# Reviewing a nanobody against the trigger factor FKBP-type domain

The starting design was a 120-residue nanobody that sat with its CDR3 loop against a hydrophobic pocket in the FKBP-type prolyl isomerase domain of *Mesorhizobium japonicum* trigger factor. All structures and binding effects here were computed rather than measured, and may be mistaken.

Target sequence: GDRVSIDYVGKIDGEAFAGGAGTDQLLVLGSKEFIPGFEDQLIGTKAGDEKQVTVTFPENYQAAHLAGKEATFDVTVKEVSKPGEL

Starting nanobody: QVQLQESGGGLVQPGGSLRLSCAASGSTDYINVMGWYRQDPGKGRELVALIDKNGNTEYAGSVKGRFTISRDNAKNTVYLEMSSLKPEDTAVYYCNAIKMILGIVDDEFWGQGTQVTVSS

Here is the predicted structure of the unmutated complex.
Amino acid sequence: GDRVSIDYVGKIDGEAFAGGAGTDQLLVLGSKEFIPGFEDQLIGTKAGDEKQVTVTFPENYQAAHLAGKEATFDVTVKEVSKPGEL
Amino acid sequence: QVQLQESGGGLVQPGGSLRLSCAASGSTDYINVMGWYRQDPGKGRELVALIDKNGNTEYAGSVKGRFTISRDNAKNTVYLEMSSLKPEDTAVYYCNAIKMILGIVDDEFWGQGTQVTVSS
Repeated sequence: GDRVSIDYVGKIDGEAFAGGAGTDQLLVLGSKEFIPGFEDQLIGTKAGDEKQVTVTFPENYQAAHLAGKEATFDVTVKEVSKPGEL
Repeated sequence: QVQLQESGGGLVQPGGSLRLSCAASGSTDYINVMGWYRQDPGKGRELVALIDKNGNTEYAGSVKGRFTISRDNAKNTVYLEMSSLKPEDTAVYYCNAIKMILGIVDDEFWGQGTQVTVSS
């Protein structure tokens, strides 16, 4: 999968939550390390794109204050790279 | 590795105030969320408050308006200002430090706890 570097701000009910914001976070698309549905919404993005990603945390989520809640992430794609193509 | 040192607990009368502190040492740039959980006698451990490096916070509903969490990033220290304390706030308070990515707990560390007792 492609590697992307992102900035993101997550909100629940319109309010930012602790641990929901980050900068220069590397993701490998297709790794399935993150909340289901998050990575899929970034497929096909390019550097400079801004995208709103909506996911729902599972009800038995480890962080109980997030469990079962819908979060919207405002994502800025900083870089996109493919292994071995450039 | 991260080590957490808590302080500031004690005995206080109802309506009183306390300030808890927790200093993190070690590989602290790794950690982006710090905060407090508490274990009430007869209950499981519950969230009290969290704060990230950007100042975003989360509070349990039972403490909103009474407790304030703050963070000194230069000292890698988190504070909990507790006011209007009630007997139900009696618990062991545990400092927690977390590497959290997109709301996912990637790694976490705990302090040994500090007792807060609210009683006349």

Numbering runs sequentially along each chain, not by an antibody scheme. In CDR3, Leu102 lay among the target's Tyr8, Phe34, Phe38 and Phe73, while the neighbouring backbone hydrogen-bonded to target Gly19 and Tyr61. In CDR2, Asp52 bonded to the backbone of target Gly19, and Glu58 rested on target His65. Each mutant was made from, and compared with, the incumbent, the best nanobody so far.

## Glu52 and Leu105

Glutamate in place of Asp52 and leucine in place of Val105 weakened the modelled interaction, and the starting design stayed. The mutant could not be placed confidently. Val105 had only grazed the target, whereas Asp52 had bonded to target Gly19, a geometry that an extra methylene may have upset.

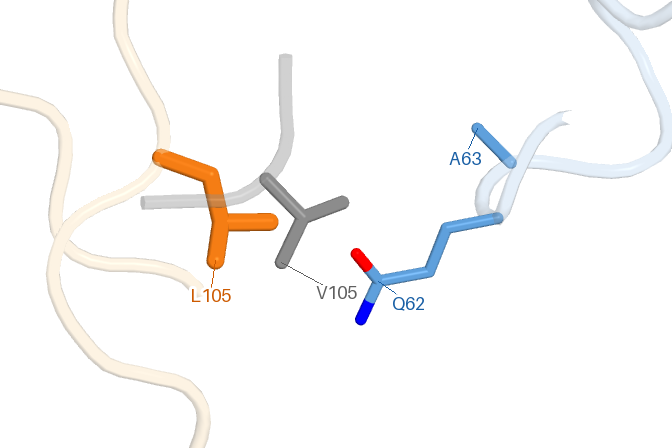
Leucine in place of Val105 near target Gln62 and Ala63, overlaid on the earlier pose, with the old side chain gray, the new orange and the target blue. Each close-up shows one of several predicted models, with close polar atoms joined by dashes; some don't hold up in repeat predictions, and the text doesn't count them.

## His50, Met51 and Tyr52

With histidine in place of Leu50, methionine in place of Ile51 and tyrosine in place of Asp52, the modelled interaction was weaker and no reliable pose emerged. Leu50 and Ile51 had made little or no contact, so suspicion fell on replacing the small carboxylate beside target Ala18 and Gly19. The incumbent stood.

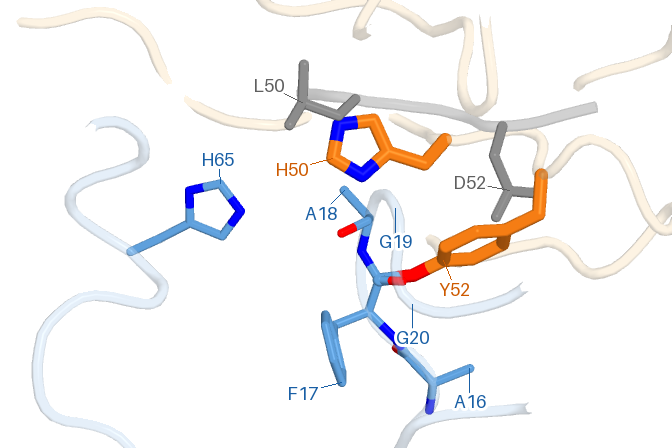
Tyrosine in place of Asp52 and histidine in place of Leu50, with target Ala18, Gly19 and His65.

## Phe58

Phenylalanine in place of Glu58 strengthened the modelled interaction and gave a new incumbent. Both side chains lay against target His65, but an aromatic ring probably offered the imidazole a broader packing surface. The binder's Leu47 also reached target Ala64, and its Met100 reached His65, although Gly103 lost its backbone bond to target Gly19.

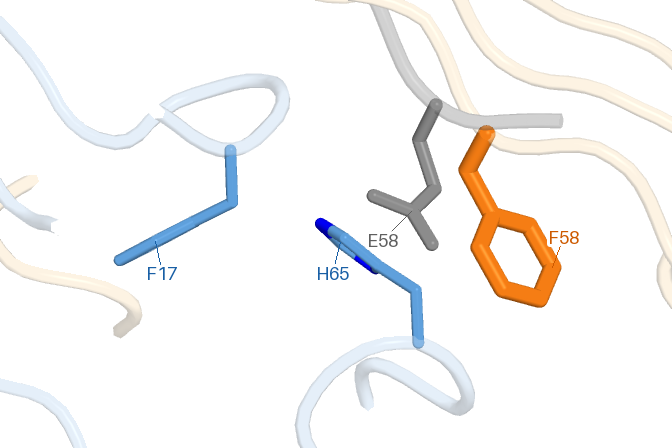
Phenylalanine in place of Glu58, with target Phe17 and His65.

## Gln56 and Asp102

Glutamine in place of Asn56 and aspartate in place of Leu102 made the modelled interaction much weaker, with no dependable pose, and were dropped. Asn56 had touched target Phe17. Leu102 had filled the pocket lined by target Ile6, Tyr8, Leu27, Phe34, Phe38 and Phe73, where burying a charge would probably be costly.

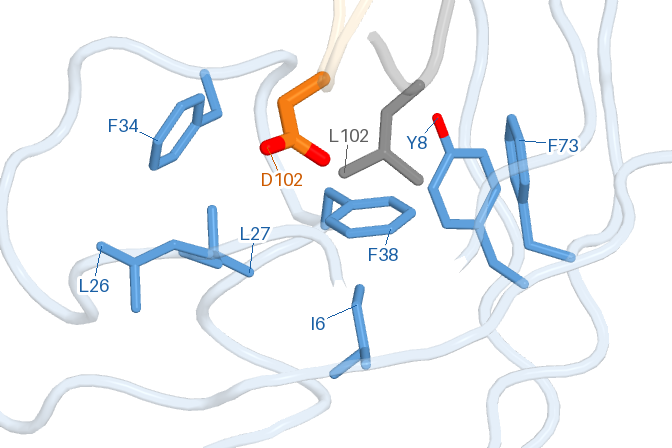
Aspartate in place of Leu102, with target Tyr8, Leu27, Phe34, Phe38 and Phe73.

## Met104 and Ile105

Methionine in place of Ile104 and isoleucine in place of Val105 produced a stronger modelled interaction, and both were kept. Ile104 had rested on target Phe34 and Ile35; the flexible methionine lay on Glu33 and Phe34, its backbone bonded to Tyr61. Ile105 added target Ala63 to valine's contact with Gln62. Better coverage of the pocket rim may have outweighed the loss of binder Glu108's hydrogen bond to Gln62.

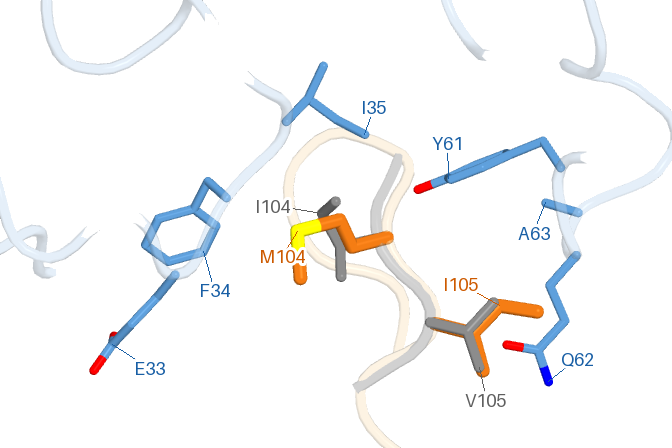
Methionine in place of Ile104 and isoleucine in place of Val105, with target Glu33, Phe34, Gln62 and Ala63.

## Met98 and Lys106

Methionine in place of Ile98 and lysine in place of Asp106 strengthened the modelled interaction, making this mutant the incumbent. The contacts explained little: position 98 had no steady partner before or after, and Lys106 only brushed target Glu33. Reversing a negative charge near that glutamate may have helped.

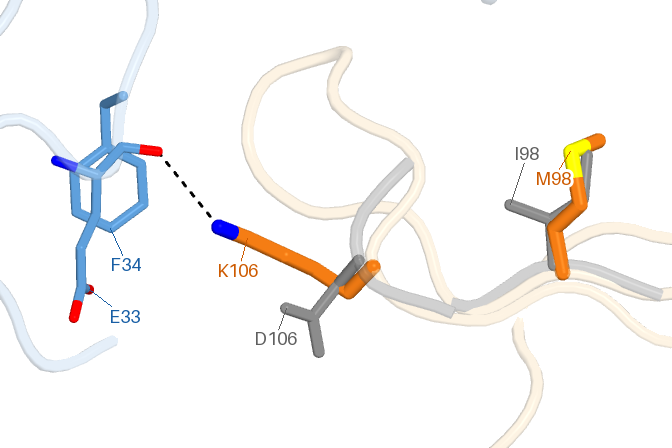
Lysine in place of Asp106 and methionine in place of Ile98, with target Glu33 and Phe34.

## Arg53 and Arg106

Arginine in place of both Lys53 and Lys106 left the modelled interaction essentially unchanged, so the lysines stayed. Position 53 remained without a steady contact, and Arg106 skimmed target Phe34 as well as Glu33. Both mutations preserved positive charge, which may have been all that mattered at these peripheral sites.

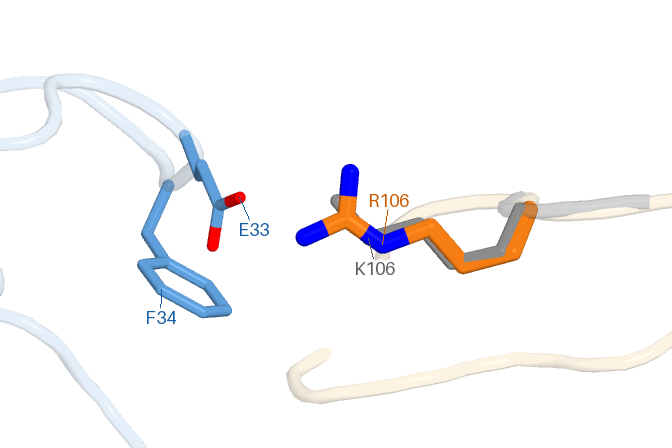
Arginine in place of Lys106, with target Glu33 and Phe34.

## Tyr58 and Met103

Tyrosine in place of Phe58 and methionine in place of Gly103 gave a weaker modelled interaction and were not retained. Tyr58 still met target His65. Met103 kept the backbone bond to target Tyr61 and newly pressed against Tyr8, Phe17, Phe57, Leu66 and Phe73. However, binder Leu102 lost target Phe73 and Met100 lost Gly19, suggesting that the added bulk displaced its neighbours.

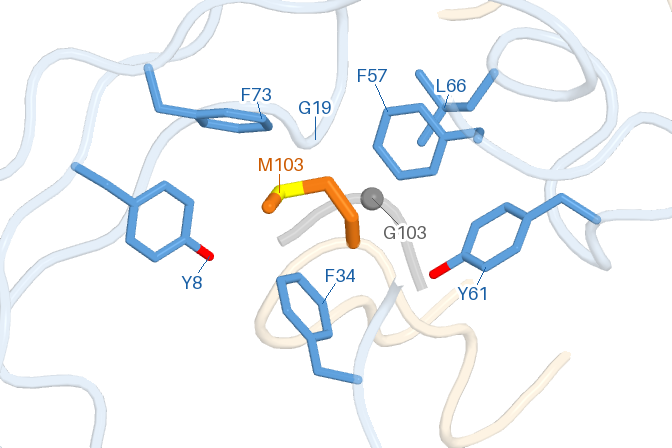
Methionine in place of Gly103, with target Tyr8, Phe57, Tyr61, Leu66 and Phe73.

## Arg30, Leu33 and Glu99

Arginine in place of Tyr30, leucine in place of Val33 and glutamate in place of Lys99 made the modelled interaction stronger, and all were carried forward. In CDR1, the longer Leu33 settled onto target Ala18 and Gly19, which valine had scarcely reached. Binder Asp52 gained packing against Gly19 and Met100 against target Leu66, while Asn56 left target Phe17. Positions 30 and 99 made no steady contact, though their charge changes could have contributed.

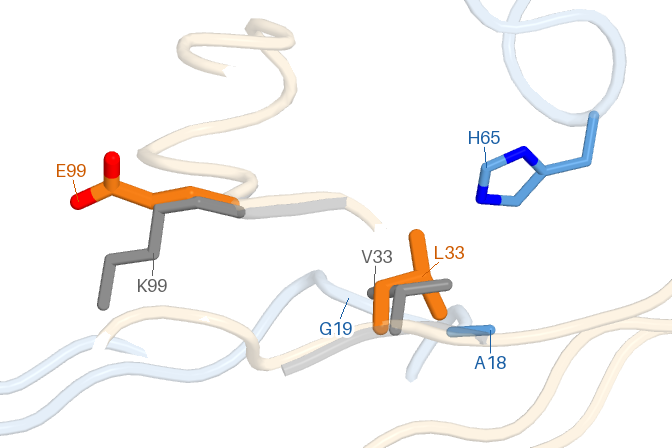
Leucine in place of Val33 and glutamate in place of Lys99, with target Ala18, Gly19 and His65.

## Phe52 and Thr100

Phenylalanine in place of Asp52 and threonine in place of Met100 sharply weakened the modelled interaction, leaving the pose uncertain and the incumbent unchanged. Phenylalanine could not supply aspartate's hydrogen bond to target Gly19, and threonine was probably too short to span target Gly19, His65 and Leu66 as methionine had.

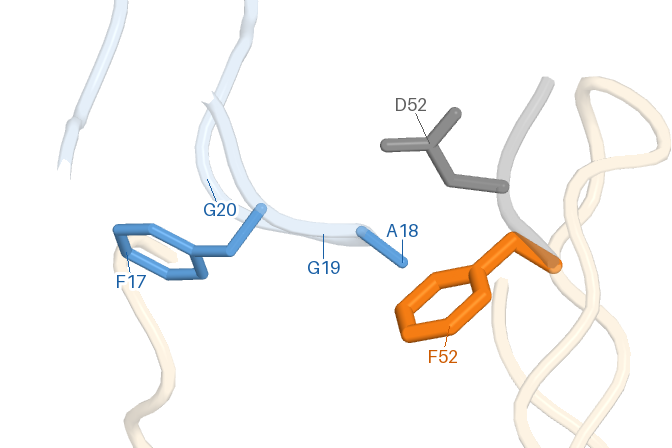
Phenylalanine in place of Asp52, with target Phe17, Ala18, Gly19 and Gly20.

## Ile33 and Ser103

With isoleucine in place of Leu33 and serine in place of Gly103, the modelled interaction became far weaker, and neither was kept. Ile33 held target Gly19 but lost Ala18, while Ser103 preserved the backbone bond to target Tyr61. The pose shifted: binder Met100 moved from target Gly19 toward Gln25 and Phe34, and Leu47 and Leu50 came off target Ala64 and His65. Either earlier branching at 33 or a side chain at 103 could have unseated it.

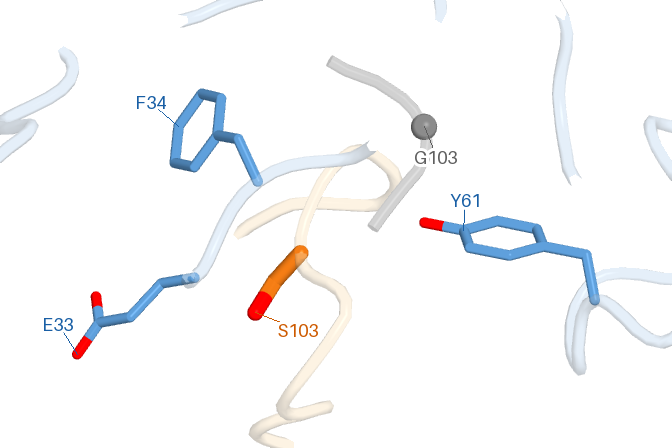
Serine in place of Gly103 near target Glu33, Phe34 and Tyr61, with the old binder overlaid on the new pose.

## Leu58 and Leu105

Leucine in place of both Phe58 and Ile105 weakened the modelled interaction greatly, and the incumbent held. Leu58 still touched target His65, while Leu105 kept target Gln62 but lost Ala63. Binder Leu47 and Met100 also lost target Ala64 and Leu66, respectively. Shape evidently mattered along this stretch, since both replacements were hydrophobic.

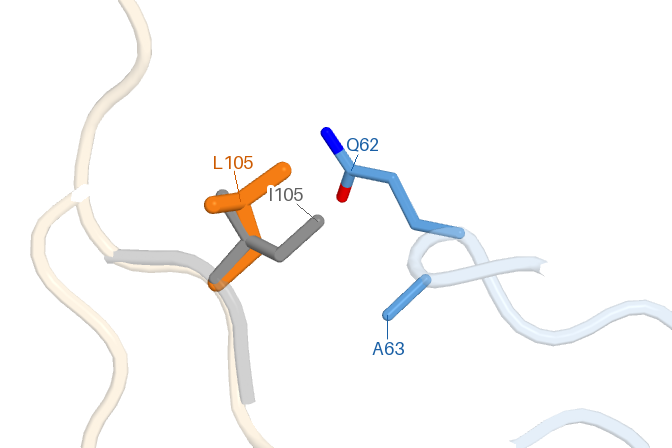
Leucine in place of Ile105, with target Gln62 and Ala63.

## Gly52 and Leu58

Glycine in place of Asp52 and leucine in place of Phe58 left the modelled interaction much weaker and were discarded. Glycine lost the hydrogen bond to target Gly19 and most of the packing there and on Ala18. Leu58 stayed on target His65, but binder Leu47 again lost target Ala64, hinting that the ring had supported that contact.

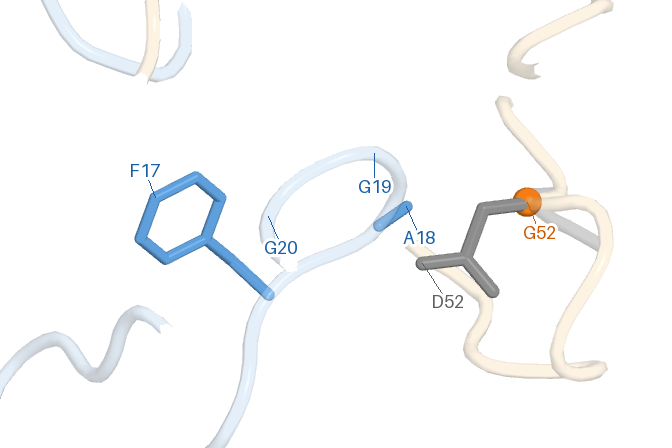
Glycine in place of Asp52, with target Phe17, Ala18, Gly19 and Gly20.

## Phe32 and Asn52

Phenylalanine in place of Asn32 and asparagine in place of Asp52 caused a large weakening of the modelled interaction, without a trustworthy pose, and were set aside. Asparagine nearly matches aspartate in size, so the charge may have mattered for bonding to target Gly19. Alternatively, the ring at 32 may have crowded target Gly19 and Ala21, which Asn32 had only grazed.

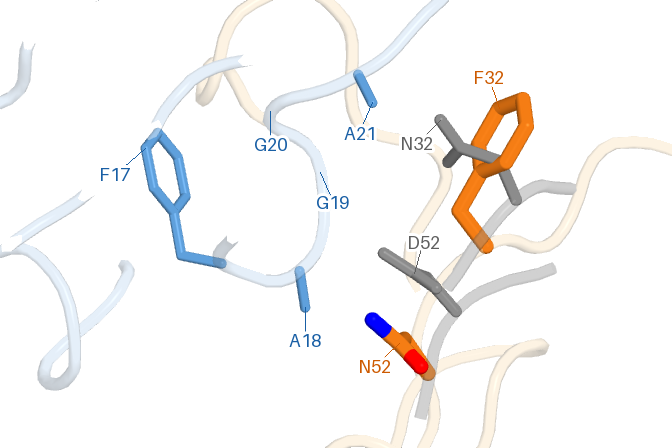
Asparagine in place of Asp52 and phenylalanine in place of Asn32, with target Ala18, Gly19 and Ala21.

## Ser102 and His106

Serine in place of Leu102 and histidine in place of Lys106 made the modelled interaction far weaker, so the incumbent remained. Ser102 kept its backbone bond to target Tyr8 and contact with the pocket's phenylalanines, but no longer packed against Tyr8 or Leu27. His106 gained packing and a hydrogen bond to the backbone of target Glu33, apparently too little to offset an underfilled pocket or its own reduced charge.

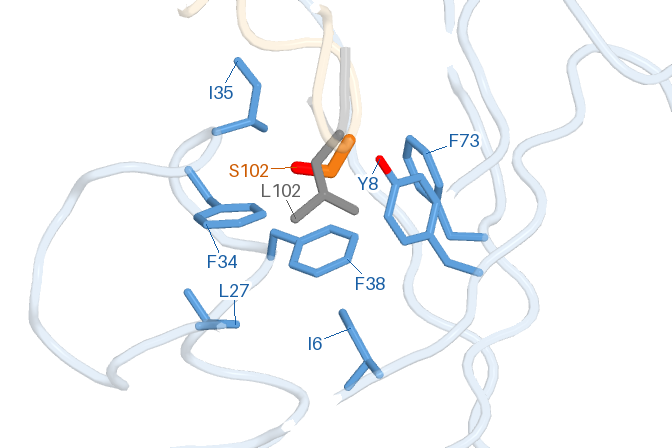
Serine in place of Leu102, with target Tyr8, Leu27, Phe34, Phe38 and Phe73.

## Trp32 and Thr33

With tryptophan in place of Asn32 and threonine in place of Leu33, the modelled interaction weakened substantially, and both were dropped. Despite its size, Trp32 only skimmed target Ala21 and Thr23. The shorter Thr33 scarcely reached target Ala18 and Gly19, and the extra packing by binder Asp52 and Met100 that had accompanied leucine disappeared. Gly103 regained its backbone bond to target Gly19, evidently without compensating.

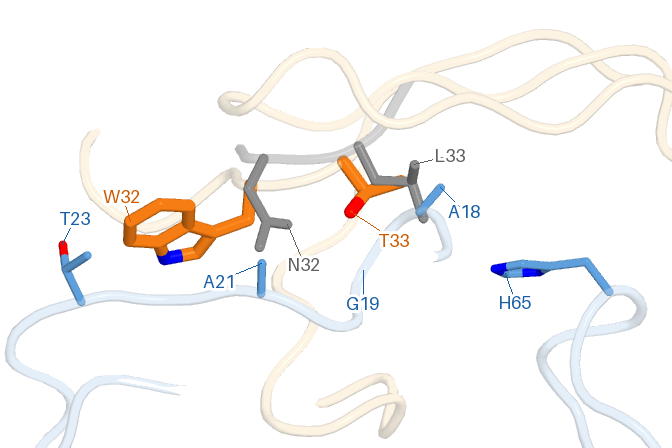
Threonine in place of Leu33 and tryptophan in place of Asn32, with target Ala18, Gly19, Ala21 and Thr23.

## Val33 and Asn58

Valine in place of Leu33 and asparagine in place of Phe58 weakened the modelled interaction and were not adopted. Val33 held target Ala18 but lost Gly19, again suggesting that leucine's reach mattered. Asn58 kept target His65, touched Phe17 and bonded to the backbone of Ala18, yet these gains apparently did not replace the lost hydrophobic surface.

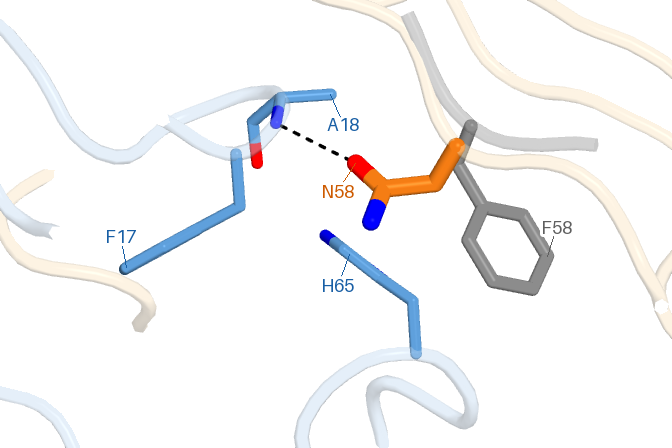
Asparagine in place of Phe58, with target Phe17, Ala18 and His65.

## Arg50 and Ala52

Arginine in place of Leu50 and alanine in place of Asp52 gave a much weaker modelled interaction and no credible pose, leaving the incumbent in place. Alanine could not form the side-chain bond to target Gly19, and a long, charged arginine may have fitted poorly where leucine had lain against target His65.

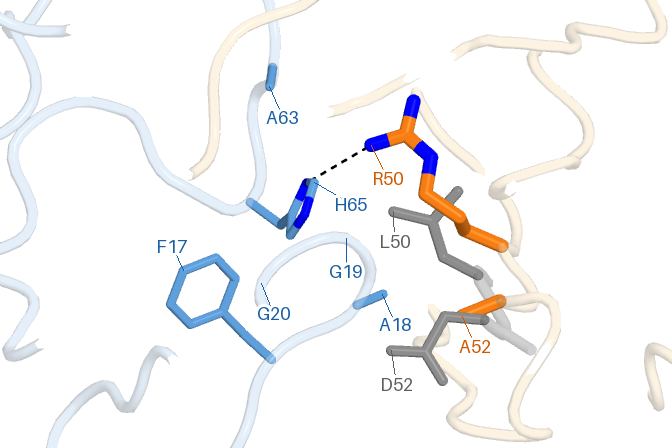
Alanine in place of Asp52 and arginine in place of Leu50, with target Ala18, Gly19 and His65.

## Val101 and Tyr105

Valine in place of Ile101 and tyrosine in place of Ile105 greatly weakened the modelled interaction, and neither was kept. The contacts did not explain why: Val101 retained target Gln25 and added Phe34, while Tyr105 still lay on target Gln62 and Ala63.

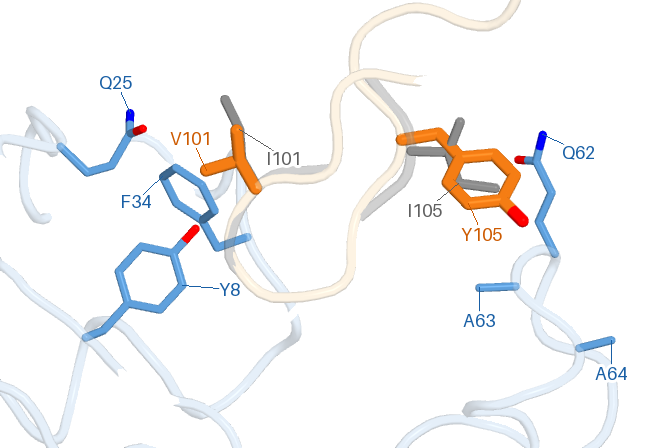
Valine in place of Ile101 and tyrosine in place of Ile105, with target Gln25, Phe34, Gln62 and Ala63.

## The final design

The best design carried Arg30, Leu33, Phe58, Met98, Glu99, Met104, Ile105 and Lys106. Its modelled interaction was far stronger than the starting design's, and its interface was predicted confidently.

Final nanobody: QVQLQESGGGLVQPGGSLRLSCAASGSTDRINLMGWYRQDPGKGRELVALIDKNGNTFYAGSVKGRFTISRDNAKNTVYLEMSSLKPEDTAVYYCNAMEMILGMIKDEFWGQGTQVTVSS

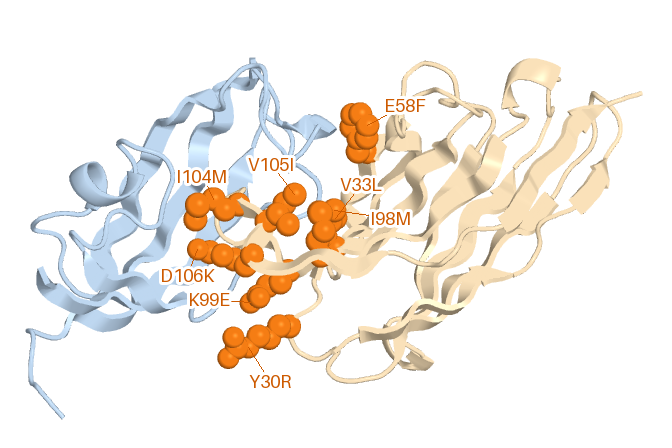
The final complex, with the target pale blue, the binder pale orange and side chains differing from the start as orange spheres.

## What the target wants

The predictions favored a hydrophobic leucine at binder position 102, filling the pocket around target Tyr8 and Phe34, with glycine beside it at 103. Along target Ala18 and Gly19, they favored Leu33 for reach and Asp52 for its hydrogen bond to the backbone. Around target His65, they favored aromatic Phe58 with nonpolar Leu50 and Met100. On the rim, Ile101, Met104 and Ile105 were preferred, with a positive residue at 106 near target Glu33.

Only Phe58 was tested alone, so the other preferences remain inferences from combined mutations. On that evidence, the predictions argued against replacing Asp52, putting polar residues at 102, adding a side chain at 103, shortening Leu33 or enlarging Asn32. Extra contacts did not reliably strengthen the modelled interaction, especially when established packing was lost.